# Side-chain replacements in a minibinder against the AmbE carrier domain

The target is the carrier domain of the AMB antimetabolite synthetase AmbE from Pseudomonas aeruginosa.

Target sequence: APANATEAALLEIWKSVLKRPAIGVSDNFFQVGGDSIRLIQMQVMAREAGLAFTLRDVFNHQSIRELARLLAAPA

Starting binder sequence: PSPQERAYRLAKRLLEELERAYPDDPTVQAQVKFFKGAIKYFERKVELIKQGKMSKRDQRMLLLLIESLIEFVEDKLADAQ

Every structure and outcome here is a computed prediction, and none rests on a binding measurement.

## Candidate 1: M54L/R57E/L64K

The starting binder is the first reference. Its loop residue Met54 has no lasting target contact, Arg57 grazes target Gln41, and Leu64 rests against target Ile40, Gln43 and Val44. What does M54L/R57E/L64K do?

Result: The candidate underperforms in silico and is dropped. No reliable bound arrangement emerges. Putting charged lysine against a largely nonpolar patch is a plausible cause, though the replacements cannot be judged separately.

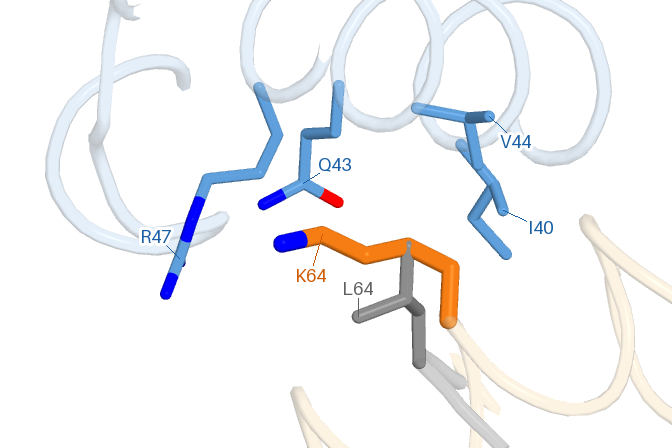
L64K with target Ile40, Gln43, Val44 and Arg47; close-ups show the old side chain in gray, the new in orange and target residues in blue. Here and below, any dashes link polar atoms that lie close in one sampled model; the description keeps to bonds found in a majority of the models.

## Candidate 2: M61W

Binder Met61, in helix 3, lies against target Ile37 and Ile40. How does tryptophan fare there?

Result: M61W comes out behind in the prediction, so methionine stays. The binder's placement becomes uncertain, perhaps because a broad, rigid ring cannot adapt to this surface as a flexible chain can.

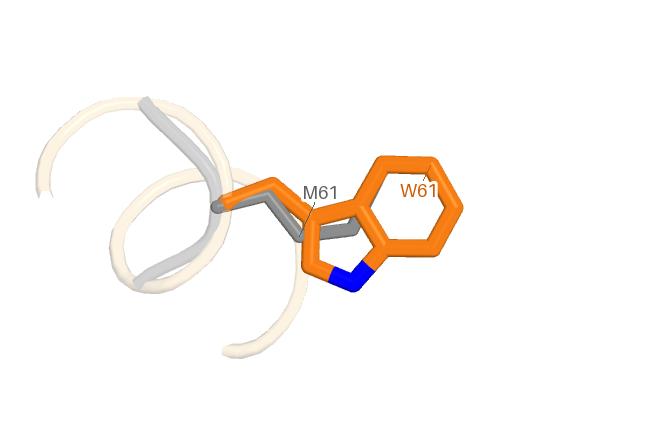
M61W, with the old binder laid onto the new pose and no target residue near enough to draw.

## Candidate 3: D75Q

Binder Asp75, in helix 3, forms a salt bridge with target Arg56. What happens with neutral glutamine?

Result: The calculation finds little difference, and the reference stands. Gln75 only brushes Arg56. Binder Arg57 gains contact with target Val44 and a salt bridge to Glu48, while binder Leu64 leaves Val44. These gains and losses may cancel.

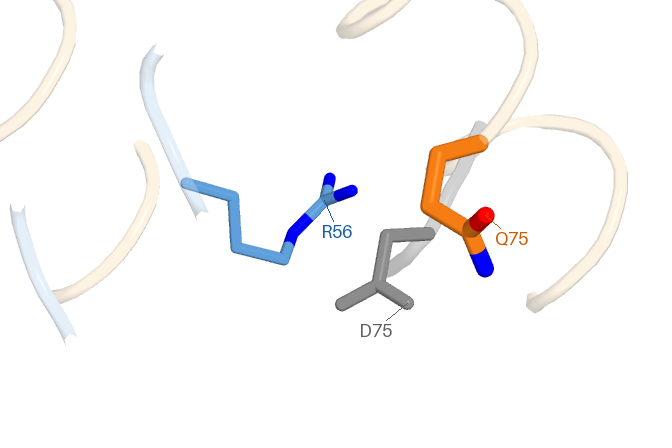
D75Q beside target Arg56.

## Candidate 4: F34E

Binder Phe34, in helix 2, presses against target Ser36, Leu39 and Phe59 and makes a backbone hydrogen bond to Ser36. What follows from exchanging it for glutamate?

Result: F34E is strongly favored by the calculation and becomes the reference. Glu34 keeps only the backbone hydrogen bond, and the binder shifts. Its Phe35 now meets target Ser36, Ile40 and Phe59, its Ala38 loses a backbone hydrogen bond to Ser36, and its Met61 leaves target Ile37 and Ile40. The benefit probably comes from this new seating more than from glutamate's own contacts.

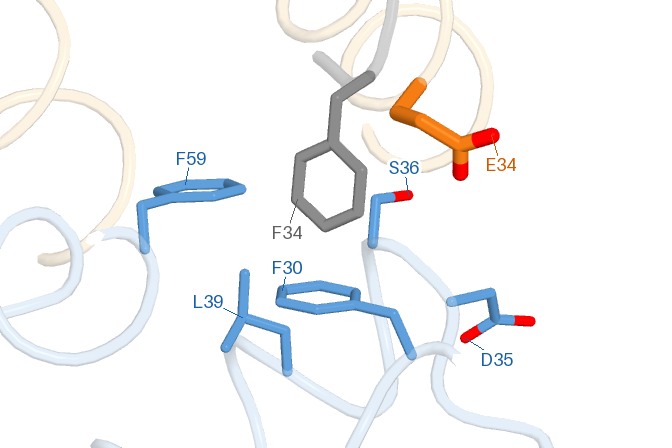
F34E with target Phe30, Asp35, Ser36, Leu39 and Phe59.

## Candidate 5: F72Y/K76D/D79E

In binder helix 3, Phe72 sits against target Leu55, Arg56 and Phe59. Binder Lys76 holds a like charge near that arginine, and binder Asp79 forms a salt bridge with it. How does F72Y/K76D/D79E compare?

Result: It falls far behind in the prediction and is not kept. Asp76 pairs with Arg56, but Glu79 hardly reaches it and binder Asp75 loses its bridge. Tyr72 lacks the Phe59 contact, and binder Leu69 leaves target Ile40. These losses may outweigh new contacts by binder Glu34 and Phe35, though no single replacement can be blamed.

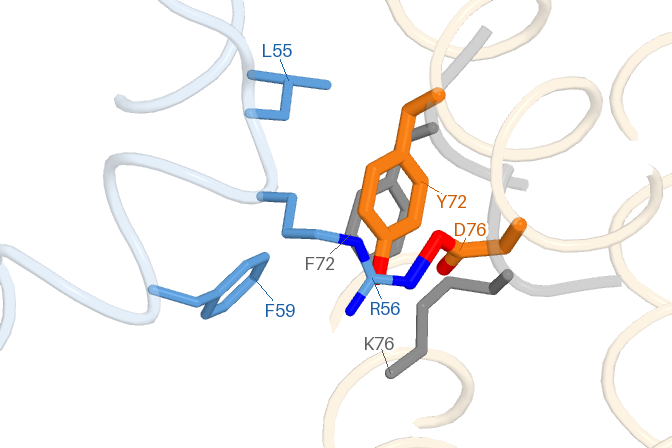
F72Y/K76D with target Leu55, Arg56 and Phe59.

## Candidate 6: D75E

Binder Asp75 pairs with target Arg56. Does lengthening the acid to glutamate matter?

Result: The two run about level in silico, so Asp75 remains. Glu75 preserves the salt bridge and also leans against Arg56. Binder Glu34 and Ala38 gain hydrogen bonds to target Ser36, while binder Leu69 loses target Ile40. Either acid seems able to reach the flexible arginine.

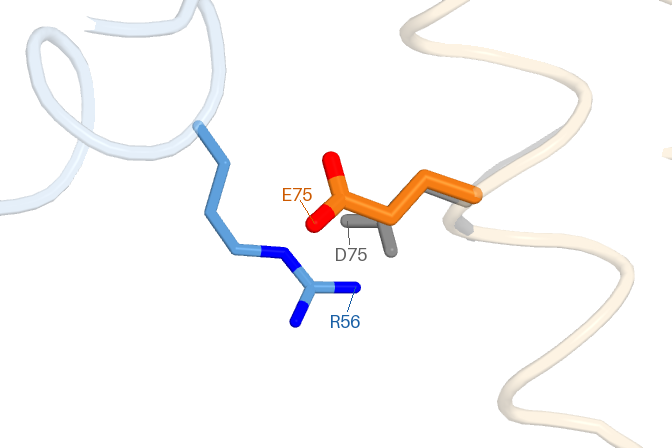
D75E beside target Arg56.

## Candidate 7: L64Y/K76Q/D79I

Binder Leu64 now touches target Val44 and Glu48. Target Arg56 lies near binder Lys76 and bridges to binder Asp79. What does L64Y/K76Q/D79I bring?

Result: The calculation heavily disfavors it, and the reference holds. Tyr64 only skims target Val44, Arg47 and Glu48. Gln76 grazes Arg56, and Ile79 touches it without offering a charge. Binder Asp75 also loses its bridge. Looser packing and lost charge pairing could both contribute.

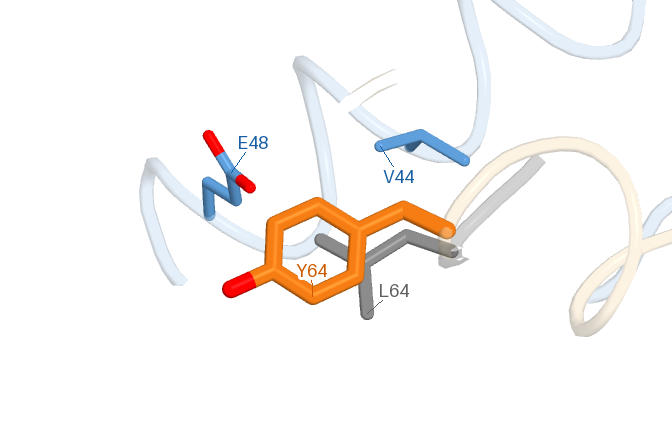
L64Y with target Val44 and Glu48.

## Candidate 8: A38L

Binder Ala38, in helix 2, makes light contact with target Ser36, Ile37 and Ile40. What does the larger leucine do?

Result: A38L underperforms by a wide margin in silico, and alanine is retained. The complex cannot be modelled with confidence. Helix 2 probably passes too close to the target here to accommodate a branched side chain, so light contact need not mean spare room.

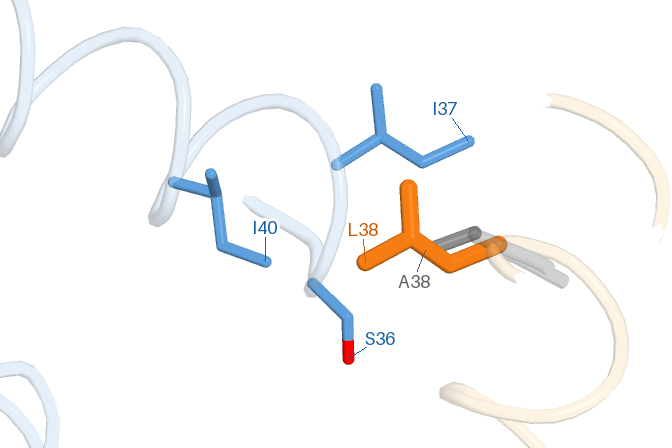
A38L with target Ser36, Ile37 and Ile40.

## Candidate 9: G37K

Binder Gly37, in helix 2, just reaches target Ser36. How does lysine compare?

Result: G37K comes out ahead in the prediction and joins F34E in the reference. Lys37 only brushes target Ser36 and Ile37, while binder Phe42 and Leu69 lose contact with target Ile37 and Ile40, respectively. The contacts do not explain the gain. Lysine suits a helix better than glycine and may steady this one.

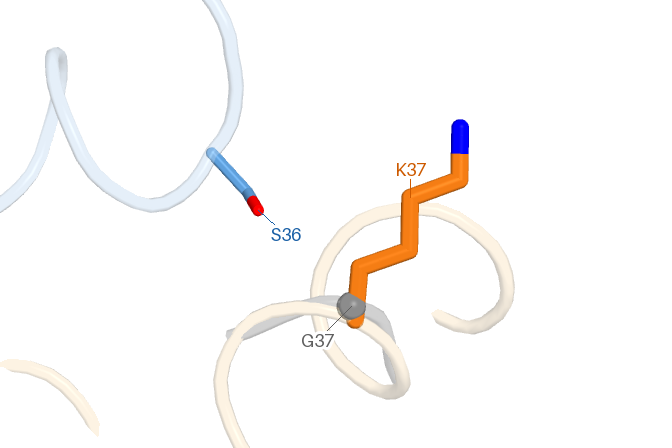
G37K beside target Ser36.

## Candidate 10: D75I

Binder Asp75 still bridges to target Arg56. What if nonpolar isoleucine takes its place?

Result: D75I is strongly disfavored by the calculation and set aside. Ile75 scarcely meets Arg56, binder Met61 leaves target Val44, and binder Leu64 leaves target Glu48. Lost charge may be only part of the reason, since glutamine is tolerated before the binder shifts. Isoleucine also cannot hydrogen-bond through its side chain.

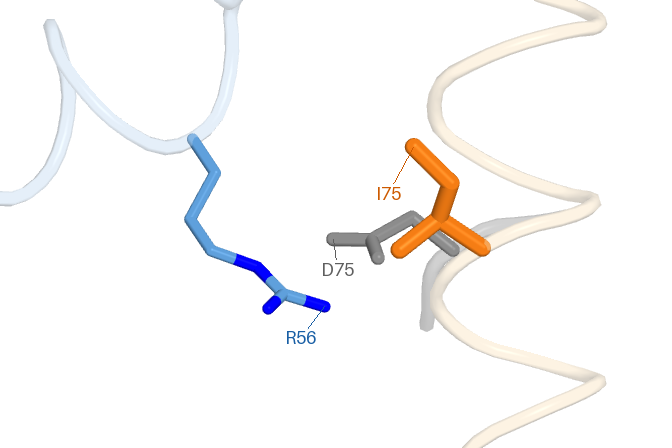
D75I beside target Arg56.

## Candidate 11: L64E

Binder Leu64 rests on target Val44 and Glu48. How does glutamate perform there?

Result: It underperforms the reference in silico, and leucine stays. Glu64 keeps the Val44 contact and gains a salt bridge to target Arg47, but sits near the similarly negative Glu48. That repulsion likely costs more than the bridge returns.

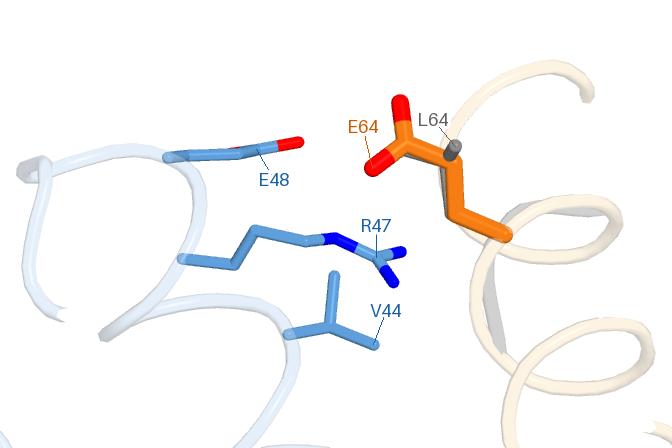
L64E with target Val44, Arg47 and Glu48.

## Candidate 12: D75E

With G37K now present, what comes of replacing binder Asp75, the partner of target Arg56, with glutamate?

Result: The prediction is again roughly a tie, leaving the reference unchanged. Glu75 keeps the salt bridge and lies against Arg56, with no changes elsewhere. The acid's length appears to matter little.

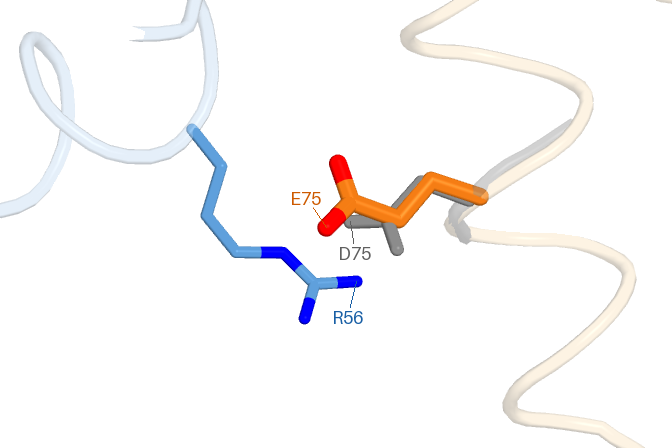
D75E with target Arg56.

## Candidate 13: F72V

The ring of binder Phe72 contacts target Leu55, Arg56 and Phe59. What is the effect of the smaller valine?

Result: F72V comes out far behind in the prediction and is discarded. No dependable pose is found. Valine is probably too short to span this patch, and it is also less suited to a helix.

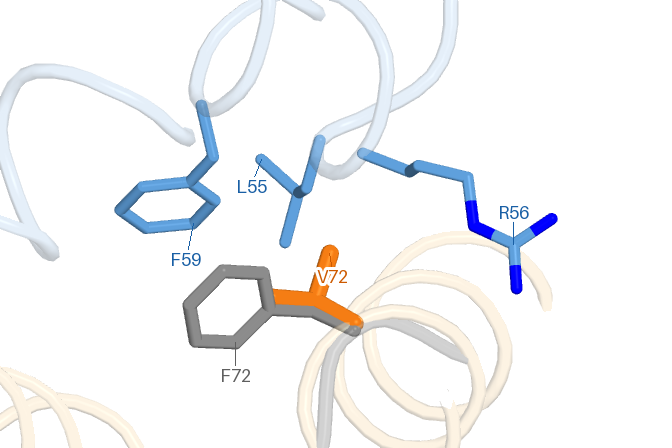
F72V with target Leu55, Arg56 and Phe59, the old binder laid onto the new pose.

## Candidate 14: F35N

Binder Phe35, in helix 2, nestles against target Ser36, Ile40 and Phe59. How does asparagine fare?

Result: The calculation disfavors F35N by a large margin, so Phe35 is kept. Where the binder sits becomes unclear. A small polar amide presumably cannot cover the nonpolar Ile40 and Phe59 as the ring does.

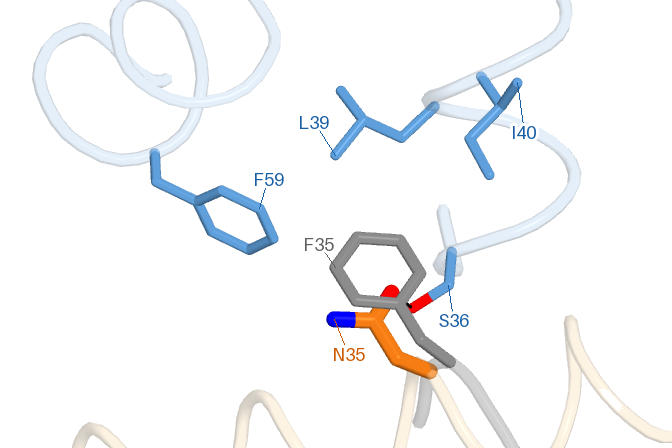
F35N with target Ser36, Leu39, Ile40 and Phe59.

## Candidate 15: Y22M/E34F/E74R

Binder Tyr22, in a loop, and Glu74, in helix 3, make no consistent target contact, while binder Glu34 has a backbone hydrogen bond to target Ser36. What does Y22M/E34F/E74R do?

Result: It outperforms the reference in silico and takes its place. Phe34 keeps the hydrogen bond and contacts target Phe30, Asp35, Ser36, Leu39 and Phe59. Binder Ala38 regains its backbone bond to Ser36, and neither Met22 nor Arg74 steadily engages the target.

Although candidate 4 gains by removing this ring, it may fit better now that Lys37 is present and Phe35 is engaged. The other replacements could also contribute, so E34F cannot take sole credit.

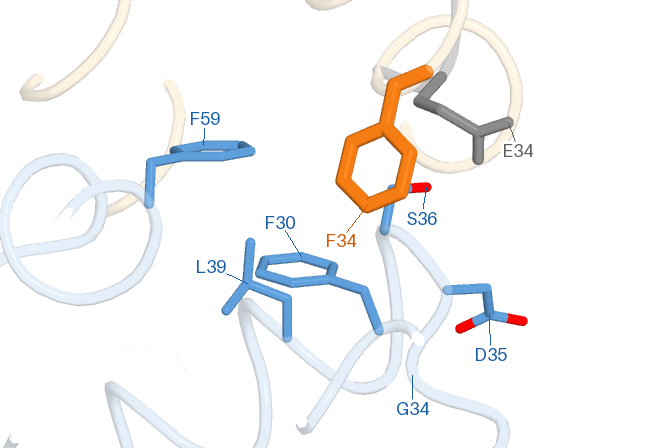
E34F with target Phe30, Gly34, Asp35, Ser36, Leu39 and Phe59.

## The final design: Y22M/G37K/E74R

Candidate 15 is the best overall and comes out far ahead of the start in the prediction. Binder position 34 is back to its original phenylalanine.

Final binder sequence: PSPQERAYRLAKRLLEELERAMPDDPTVQAQVKFFKKAIKYFERKVELIKQGKMSKRDQRMLLLLIESLIEFVRDKLADAQ

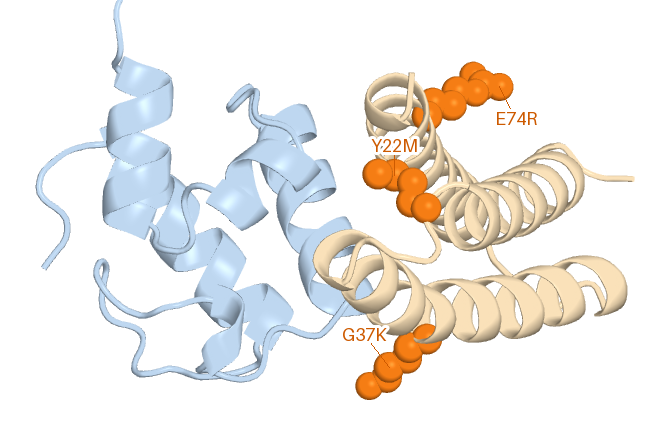
The final complex, with the target pale blue, the binder pale orange and side chains that differ from the start as orange spheres.

## What does this target want from a binder?

The predictions favor a nonpolar center supplied by binder helices 2 and 3. Binder Phe34, Phe35 and Phe72 gather around target Phe59 and between them cover Leu39, Ile40 and Leu55. Large rings are favored at binder positions 35 and 72, whereas the preference at 34 seems to depend on context. Binder Leu64 and Leu65 cover target Val44, and binder Tyr41 meets target Ile37.

Along helix 2, the calculation prefers small alanine to leucine at 38 and lysine to glycine at 37. In the final model, that lysine forms a salt bridge with target Asp35.

Other complementary charges surround the center. Binder Asp75 and Asp79 pair with target Arg56, binder Glu71 with target Arg47, and binder Arg60 with target Glu48. Either acid serves at 75.

In the binder, the predictions argue against extra bulk at 38 or 61, small side chains at 35 or 72, isoleucine at 75, and an acid at 64, where a new salt bridge comes with a like charge nearby.